# Mutations in a nanobody against a transposase IS4-like protein

The target is a transposase IS4-like domain-containing protein from Pseudomonadota.

Target sequence: MKPRNAIKKDLFTADHQHLCDKGLMLKQGTIVDATLNHAPSSTKNAQGERDPDMHQTRKGNQWYFGMKAHIGVDAQSGLVHHVAGTVANVADVTMVDQLLHGEEVDVFGDAGFTGVHKRAEHQSRAVRWWIAMRPGQRKVLTDFADDQQISLVETVKAKVRAKVEHPFRVIKQQFGYLKTRYRGLKKNTTQLMTLFGLANIWLARKALLAGS

Starting nanobody, numbered sequentially along the chain: QVQLVETGGGLVQTGGSLRLSCKASGRTDDIIVVGWFRQAPGKERDFVAKIEFDNDRTTYADSVKGRFTISRDNASNMVYLLMNNLKPEDTAVYYCAAGTLRILPDGSPRIKVYWGQGTQVTVSS

Folding the sequences together gives this model.
Amino acid sequence: MKPRNAIKKDLFTADHQHLCDKGLMLKQGTIVDATLNHAPSSTKNAQGERDPDMHQTRKGNQWYFGMKAHIGVDAQSGLVHHVAGTVANVADVTMVDQLLHGEEVDVFGDAGFTGVHKRAEHQSRAVRWWIAMRPGQRKVLTDFADDQQISLVETVKAKVRAKVEHPFRVIKQQFGYLKTRYRGLKKNTTQLMTLFGLANIWLARKALLAGS
Amino acid sequence: QVQLVETGGGLVQTGGSLRLSCKASGRTDDIIVVGWFRQAPGKERDFVAKIEFDNDRTTYADSVKGRFTISRDNASNMVYLLMNNLKPEDTAVYYCAAGTLRILPDGSPRIKVYWGQGTQVTVSS
Repeated sequence: MKPRNAIKKDLFTADHQHLCDKGLMLKQGTIVDATLNHAPSSTKNAQGERDPDMHQTRKGNQWYFGMKAHIGVDAQSGLVHHVAGTVANVADVTMVDQLLHGEEVDVFGDAGFTGVHKRAEHQSRAVRWWIAMRPGQRKVLTDFADDQQISLVETVKAKVRAKVEHPFRVIKQQFGYLKTRYRGLKKNTTQLMTLFGLANIWLARKALLAGS
Repeated sequence: QVQLVETGGGLVQTGGSLRLSCKASGRTDDIIVVGWFRQAPGKERDFVAKIEFDNDRTTYADSVKGRFTISRDNASNMVYLLMNNLKPEDTAVYYCAAGTLRILPDGSPRIKVYWGQGTQVTVSS
């Protein structure tokens, strides 16, 4: 019998393969994103917010932990195909290599992923990067046909990226995941993989029930 | 393919009003956002206003806030620009444009912008 963490990872992988077999993971486009997951508010303190390695509270034995959940999401279906957990101070742009499956033609990200295309780990990828412009960069787009189109294109890019909220909403609303429940990064990341595997099944339930 | 046709341009006195219309046809379900733009003689084409189709959120250039109103009628595939308190500086050819998203059968997203032919607005002093 595999270790418990290996069993949870295998379930996420098996769910992913089943969804691919049903044509629900089309693999051409990925949305990358990250969100902060905080420990329960009773474990926070001023030092804990500045030092994610602090797991003790000032008021007794309560602990504090902050982490990021990084996900890669299929741009058509909104289903999650990659999950990674980090301490809260890891920059989102550094995680993209772990969130791509390698068969993408298009990758979408918010402005926090600016410069991702210049990173060494992506130089061999034949990928179009659809990264949101920072607000200050938009105000200088007054030249040429491309500039005239920018406002509309940014709106369309944002509508694609909005699909990334669906899995986060499901784990919060359907599965009650509001704050981290375990100590340490490894256990919380394993829980997130399980939750996103279940979120995928929840989101795809009609297509799974209709076909076989 | 989306086609856009503008109407409602013309000559109006300073302080007057016009309503421009943009009719969309073709693959109109692909439309995510429609915007109005204008180009005065010898100048670059400038943003005026846009409306997002899923939530009707509107955005305006600072030069037209409070004077212009963008709206739409989904049933007729029409987008309107109501222009009040017109000034000589508003004289331009006005264009509508549609930002579209189509997911191809292989899952590749296609983002395109389609433009209308434009309608002339002239504001006399």

All structures here are modeled, and every effect on binding is a prediction drawn from them, not a measurement.

Trial 1. I111W enlarges a binder CDR3 residue that rests against the target's W130, on a strand, and V156, on a helix. Our model estimates that I111W greatly diminishes binding. The variant has no reliable bound structure, plausibly because the space between strand and helix admits isoleucine but not an indole ring. The starting design remains the running best.

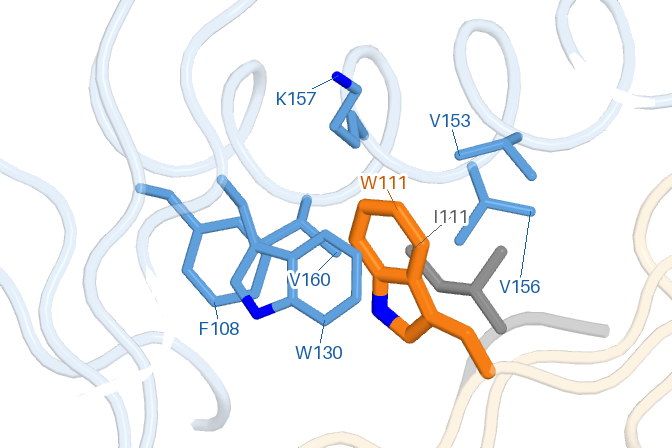
I111W beside target F108, W130, V153, V156, K157 and V160, with the old side chain gray, the new one orange and target residues blue. Each close-up shows one of several predicted models, with close polar atoms joined by dashes; the text follows the consensus of the predictions, so the two can differ.

Trial 2. V113W replaces a CDR3 valine that contacts Q149 and L152 on the target helix. Next to the running best, the V113W variant is predicted to bind far worse, and it is dropped. Its position on the target is uncertain. The likely difficulty is that a large ring keeps this part of CDR3 from lying close to the helix.

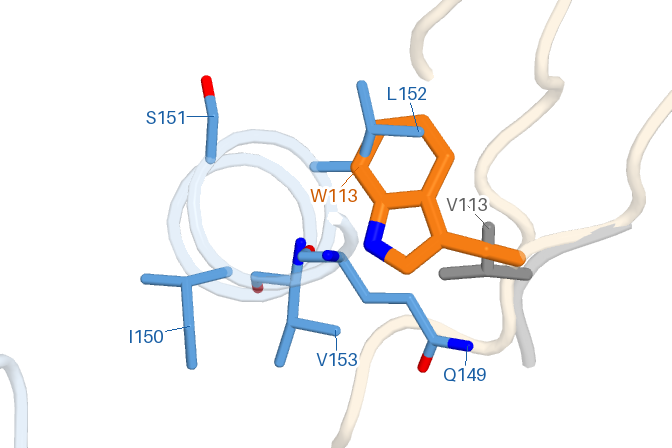
V113W, laid onto the earlier design's pose, with target Q149 through V153.

Trial 3. G99R adds a long, charged side chain in CDR3, where glycine only grazes target L152 and V156. The mutation is predicted to make the binder bind much worse and is not kept. No dependable complex emerges. Arginine would probably be crowded here, with its charge buried against nonpolar residues.

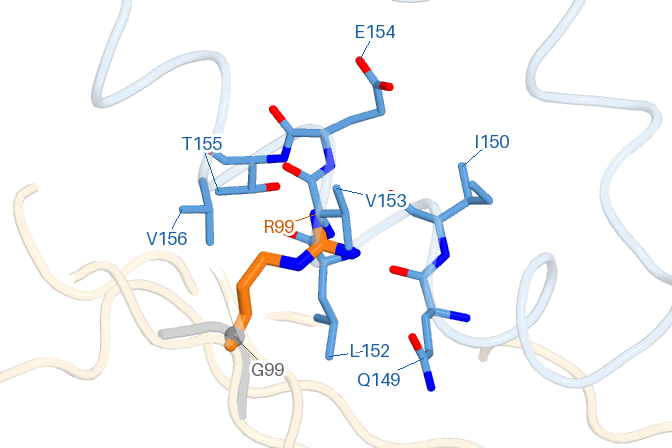
G99R, laid onto the earlier design's pose, with nearby target residues including L152 and V156.

Trial 4. V34A in CDR1 is combined with T100E in CDR3. The valine lightly brushes target L152, and the threonine brushes V156. Carrying both mutations, the binder is expected to bind far worse than the running best, which stands. The variant cannot be placed with confidence. Alanine might loosen the nanobody's core, or glutamate might disturb the loop, but the two effects cannot be separated.

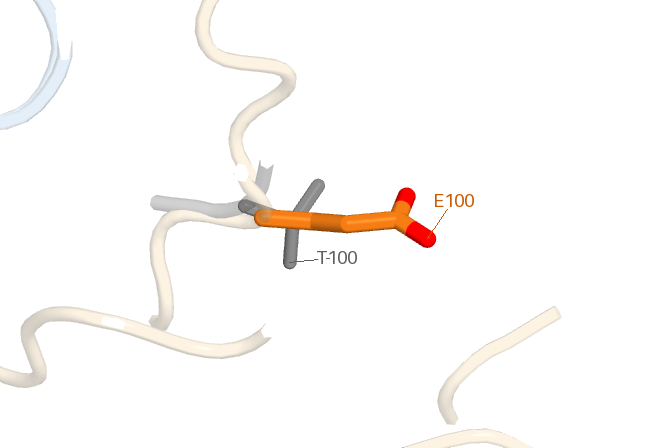
T100E, laid onto the earlier design's pose, with no target residue close enough to draw.

Trial 5. D54H changes a CDR2 aspartate that lies against target K159 and forms a salt bridge with it. Relative to the running best, D54H makes the nanobody a much poorer predicted binder, and it is rejected. The binding mode becomes uncertain. Histidine lacks the negative charge that complements the lysine, which suggests that this pairing helps to anchor CDR2.

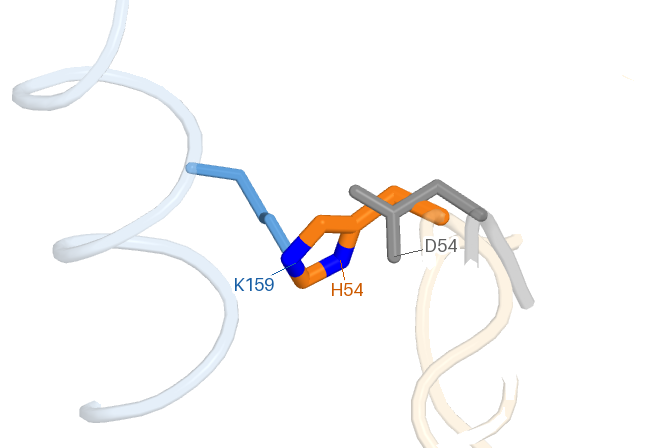
D54H, laid onto the earlier design's pose, with target K159.

Trial 6. I103P alters a CDR3 residue that contacts Q76 in a target loop. Our model estimates that I103P greatly boosts binding, and the variant becomes the running best. P103 makes no persistent target contact, while binder K50 gains one with target L152. These contacts hardly explain so large a gain. Proline restricts the backbone and may hold CDR3 in a shape suited to binding.

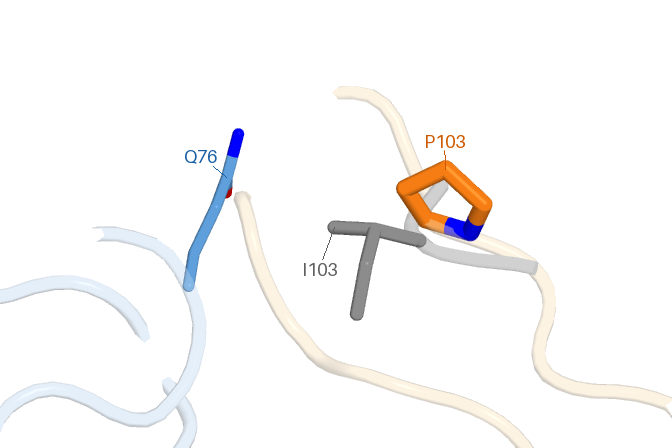
I103P with target Q76.

Trial 7. P105D replaces a CDR3 proline that has no lasting contact with the target. Next to the running best, the P105D variant is predicted to bind about equally well, and it is not adopted. The aspartate also finds no steady partner, so the position probably faces solvent in this design and tolerates either residue.

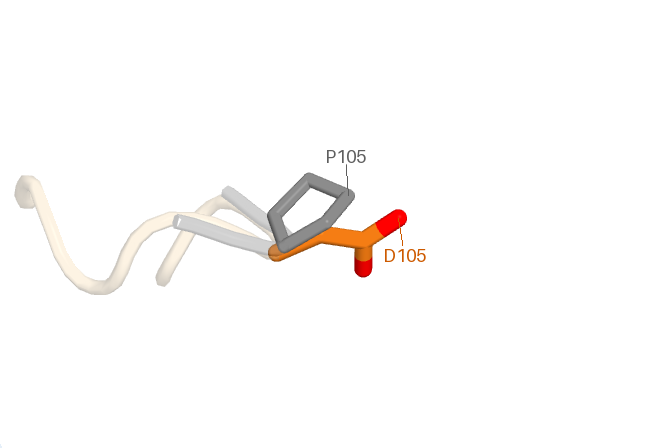
P105D, with no target residue close enough to draw.

Trial 8. I32V in CDR1 is paired with S108R in CDR3. I32 sits against target V156 and K159, while S108 only skims target Q28, V105 and D106. Together the mutations are predicted to make the binder bind worse, so neither is kept. V32 retains the same partners. R108 presses against target V105 and D106 but brings its positive charge near target R128. Repulsion there could contribute, as could the smaller nonpolar surface of valine.

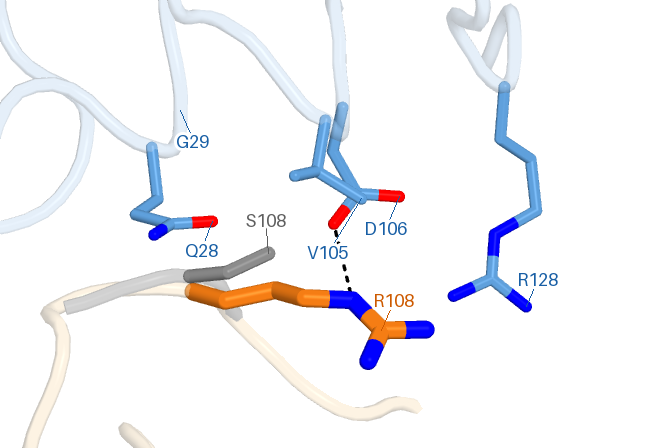
S108R with target Q28, G29, V105, D106 and R128.

Trial 9. R110K exchanges one basic residue for another in CDR3, where the arginine lies near the like charge of target R128. Carrying R110K, the binder is expected to bind far worse than the running best, and the mutation is discarded. The binder shifts on the target, and K110 contacts target L141 and forms a salt bridge with D143. That new pairing apparently does not make up for leaving the earlier arrangement.

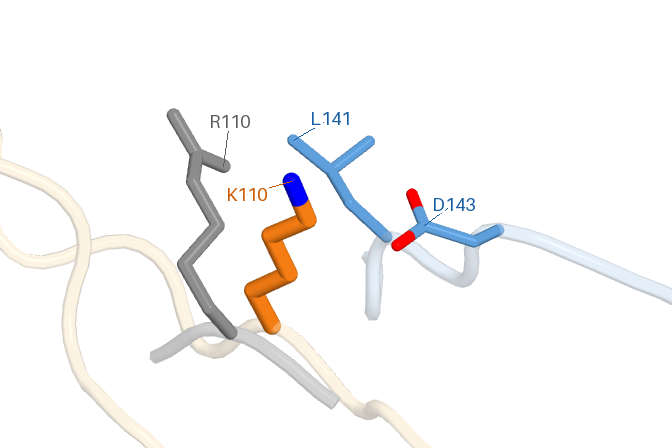
R110K with target L141 and D143, the old binder laid onto the new pose.

Trial 10. L101I changes the branching of a CDR3 residue that lies against V156 and V160 on the target helix. Relative to the running best, L101I makes the nanobody a far poorer predicted binder, so leucine stays. I101 keeps the contact with V160 but loses V156. The two side chains are equal in size and similarly nonpolar, so this site appears to select for shape.

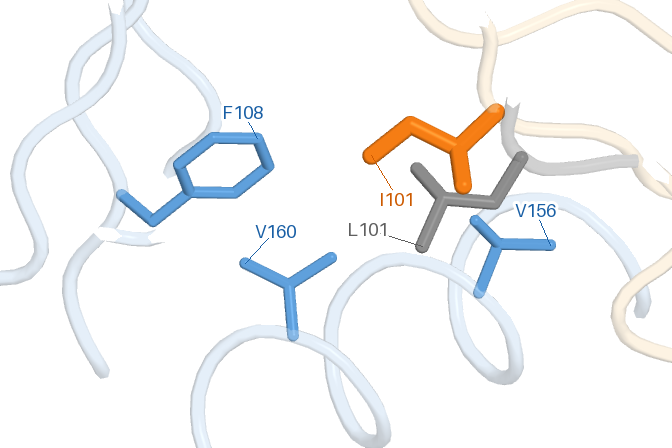
L101I with target F108, V156 and V160.

Trial 11. S108W puts a large aromatic residue at the CDR3 serine that skims target Q28, V105 and D106. Our model estimates that S108W sharply diminishes binding, and the running best is unchanged. W108 makes only glancing contact with target R128. With the arginine result in trial 8, this suggests that the loop has little use for bulk at this position.

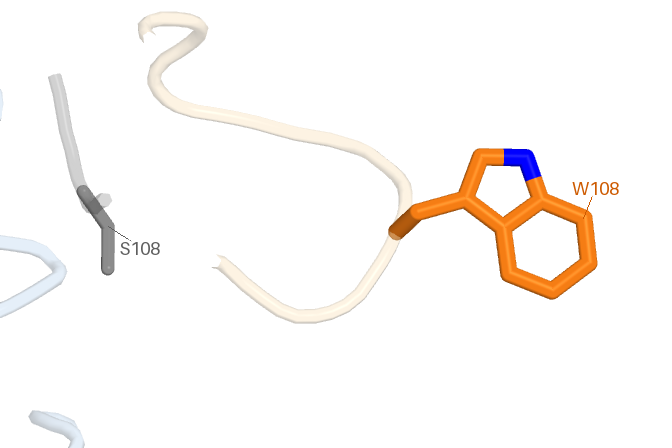
S108W, the old binder laid onto the new pose, with no target residue close enough to draw.

Trial 12. R110P replaces the CDR3 arginine that lies near target R128. Next to the running best, the R110P variant is predicted to bind better, and it takes over, carrying I103P with it. P110 nestles against target D106 and W130. Target R128 now forms a hydrogen bond with the backbone of binder G107 and contacts binder P109. Unlike lysine, proline removes the positive charge and stiffens the backbone, which probably lets the loop settle onto the target strands.

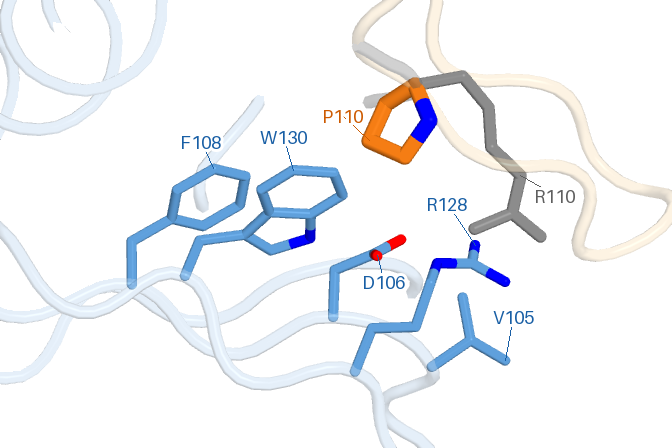
R110P with target V105, D106, F108, R128 and W130.

Trial 13. K50L in CDR2 is combined with P110G in CDR3. K50 forms hydrogen bonds with target S151 and T155 and touches L152, while P110 rests on target D106 and W130. The pair is predicted to make the binder bind much worse and is dropped. L50 only brushes the lysine's former partners, and G110 has no steady contact.

The binder moves: its L101 and P103 reach target W130, and its P105 backbone bonds to target H117. Meanwhile, binder F37 loses target Q148, L101 loses V156, and the G107 backbone loses R128. Leucine cannot replace the lysine's hydrogen bonds and glycine makes the loop more flexible, so either could be responsible.

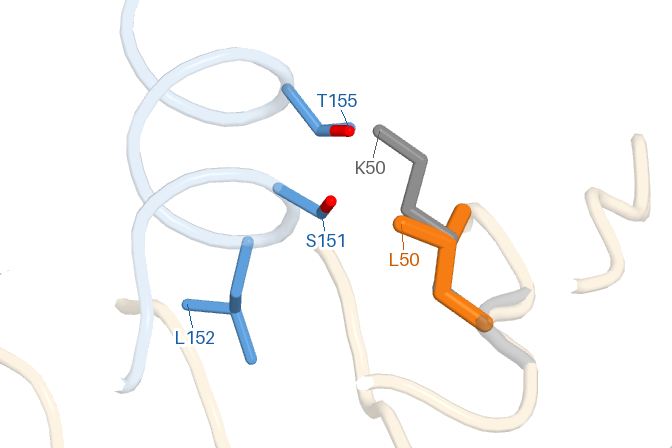
K50L with target S151, L152 and T155, the old binder laid onto the new pose.

Trial 14. P110A and V113F both alter CDR3. The proline contacts target D106 and W130, and the valine contacts target Q149 and L152. Carrying both, the binder is expected to bind far worse than the running best, which is retained. No trustworthy complex results. Phenylalanine may crowd the helix, as tryptophan seems to in trial 2, but the loss of proline may also matter.

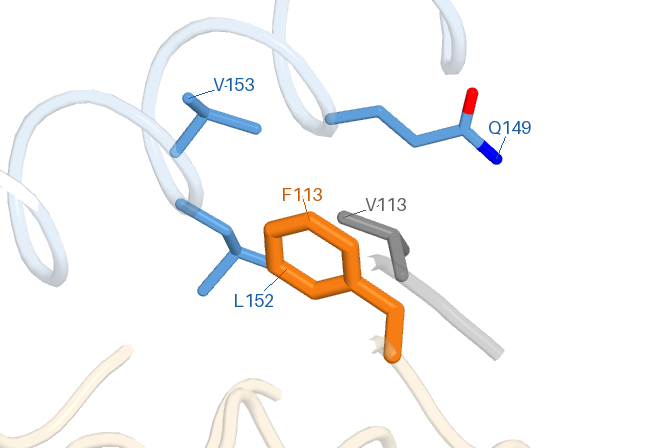
V113F with target Q149, L152 and V153.

Trial 15. E52W replaces a CDR2 glutamate that lies along target T155 and K159 and forms a salt bridge with the lysine. Relative to the running best, E52W makes the nanobody a much poorer predicted binder, and it is rejected. The variant has no well-defined placement. Added bulk may contribute, but the parallel with D54H suggests that K159 favors acidic partners at both positions.

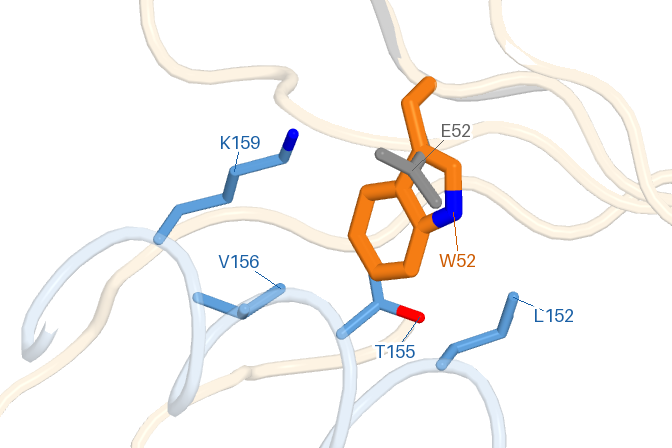
E52W, laid onto the earlier design's pose, with target L152, T155, V156 and K159.

Trial 16. G99A and P105D are made together in CDR3. G99 grazes target L152 and V156, and P105 now lightly touches target Q28. Our model estimates that the pair boosts binding, and the variant becomes the running best. A99 sits against target L152, and D105 forms a backbone hydrogen bond with target Q28. Binder F37, F47 and L104 gain contacts with target A145, D143 and Q28, respectively. Binder K50 loses its hydrogen bond to T155, E52 keeps its salt bridge but lies less closely against K159, and V113 loses L152.

A methyl group plausibly fills a gap too small for arginine. P105D alone has no clear effect in trial 7, but that design lacks R110P, so neither mutation can take sole credit.

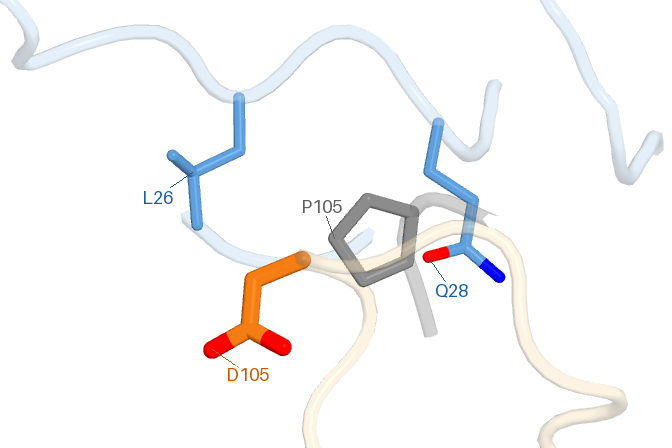
P105D with target L26 and Q28, the old binder laid onto the new pose.

The overall best design carries G99A, I103P, P105D and R110P. It is predicted to bind far better than the starting design, and its interface is modeled with confidence.

Final sequence: QVQLVETGGGLVQTGGSLRLSCKASGRTDDIIVVGWFRQAPGKERDFVAKIEFDNDRTTYADSVKGRFTISRDNASNMVYLLMNNLKPEDTAVYYCAAATLRPLDDGSPPIKVYWGQGTQVTVSS

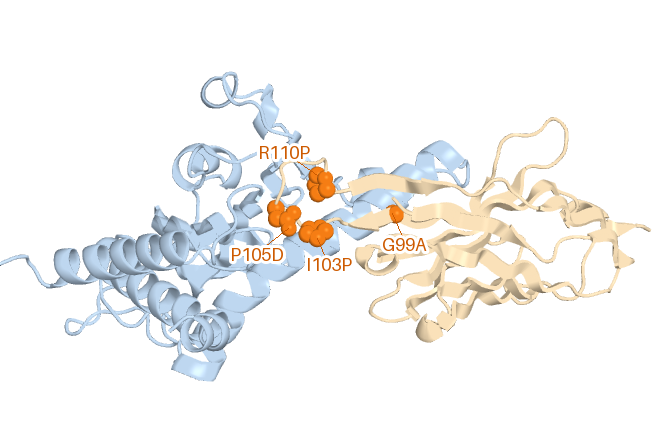
The whole final complex, with the target pale blue, the binder pale orange and side chains that differ from the start as orange spheres.

Against this target, the predictions favor closely fitted nonpolar side chains along the helix that bears L152, V156 and V160. The binder supplies leucine at 101, a small residue at 99, valine at 113 and isoleucine at 111, which also reaches target W130. Binder I32, V33 and F37 extend this surface. The helix's polar residues are met by acidic binder E52 and D54 at K159, and by a hydrogen bond from binder K50 to S151. Framework residues 44 to 47 also meet target D143 to A145, although no trial mutates them.

Toward the target strands, the predictions favor a constrained CDR3, with prolines at 103 and 110 and the small serine retained at 108. In the final model, binder residues 105 to 108 make backbone hydrogen bonds to target Q28, with 107 and 108 also bonding to R128, while binder L104 lies against target A75, D106 and F108. The predictions disfavor bulky residues at binder positions 99, 108, 111 and 113, altered branching at 101, loss of either acid facing K159 and, more tentatively, positive charge near target R128.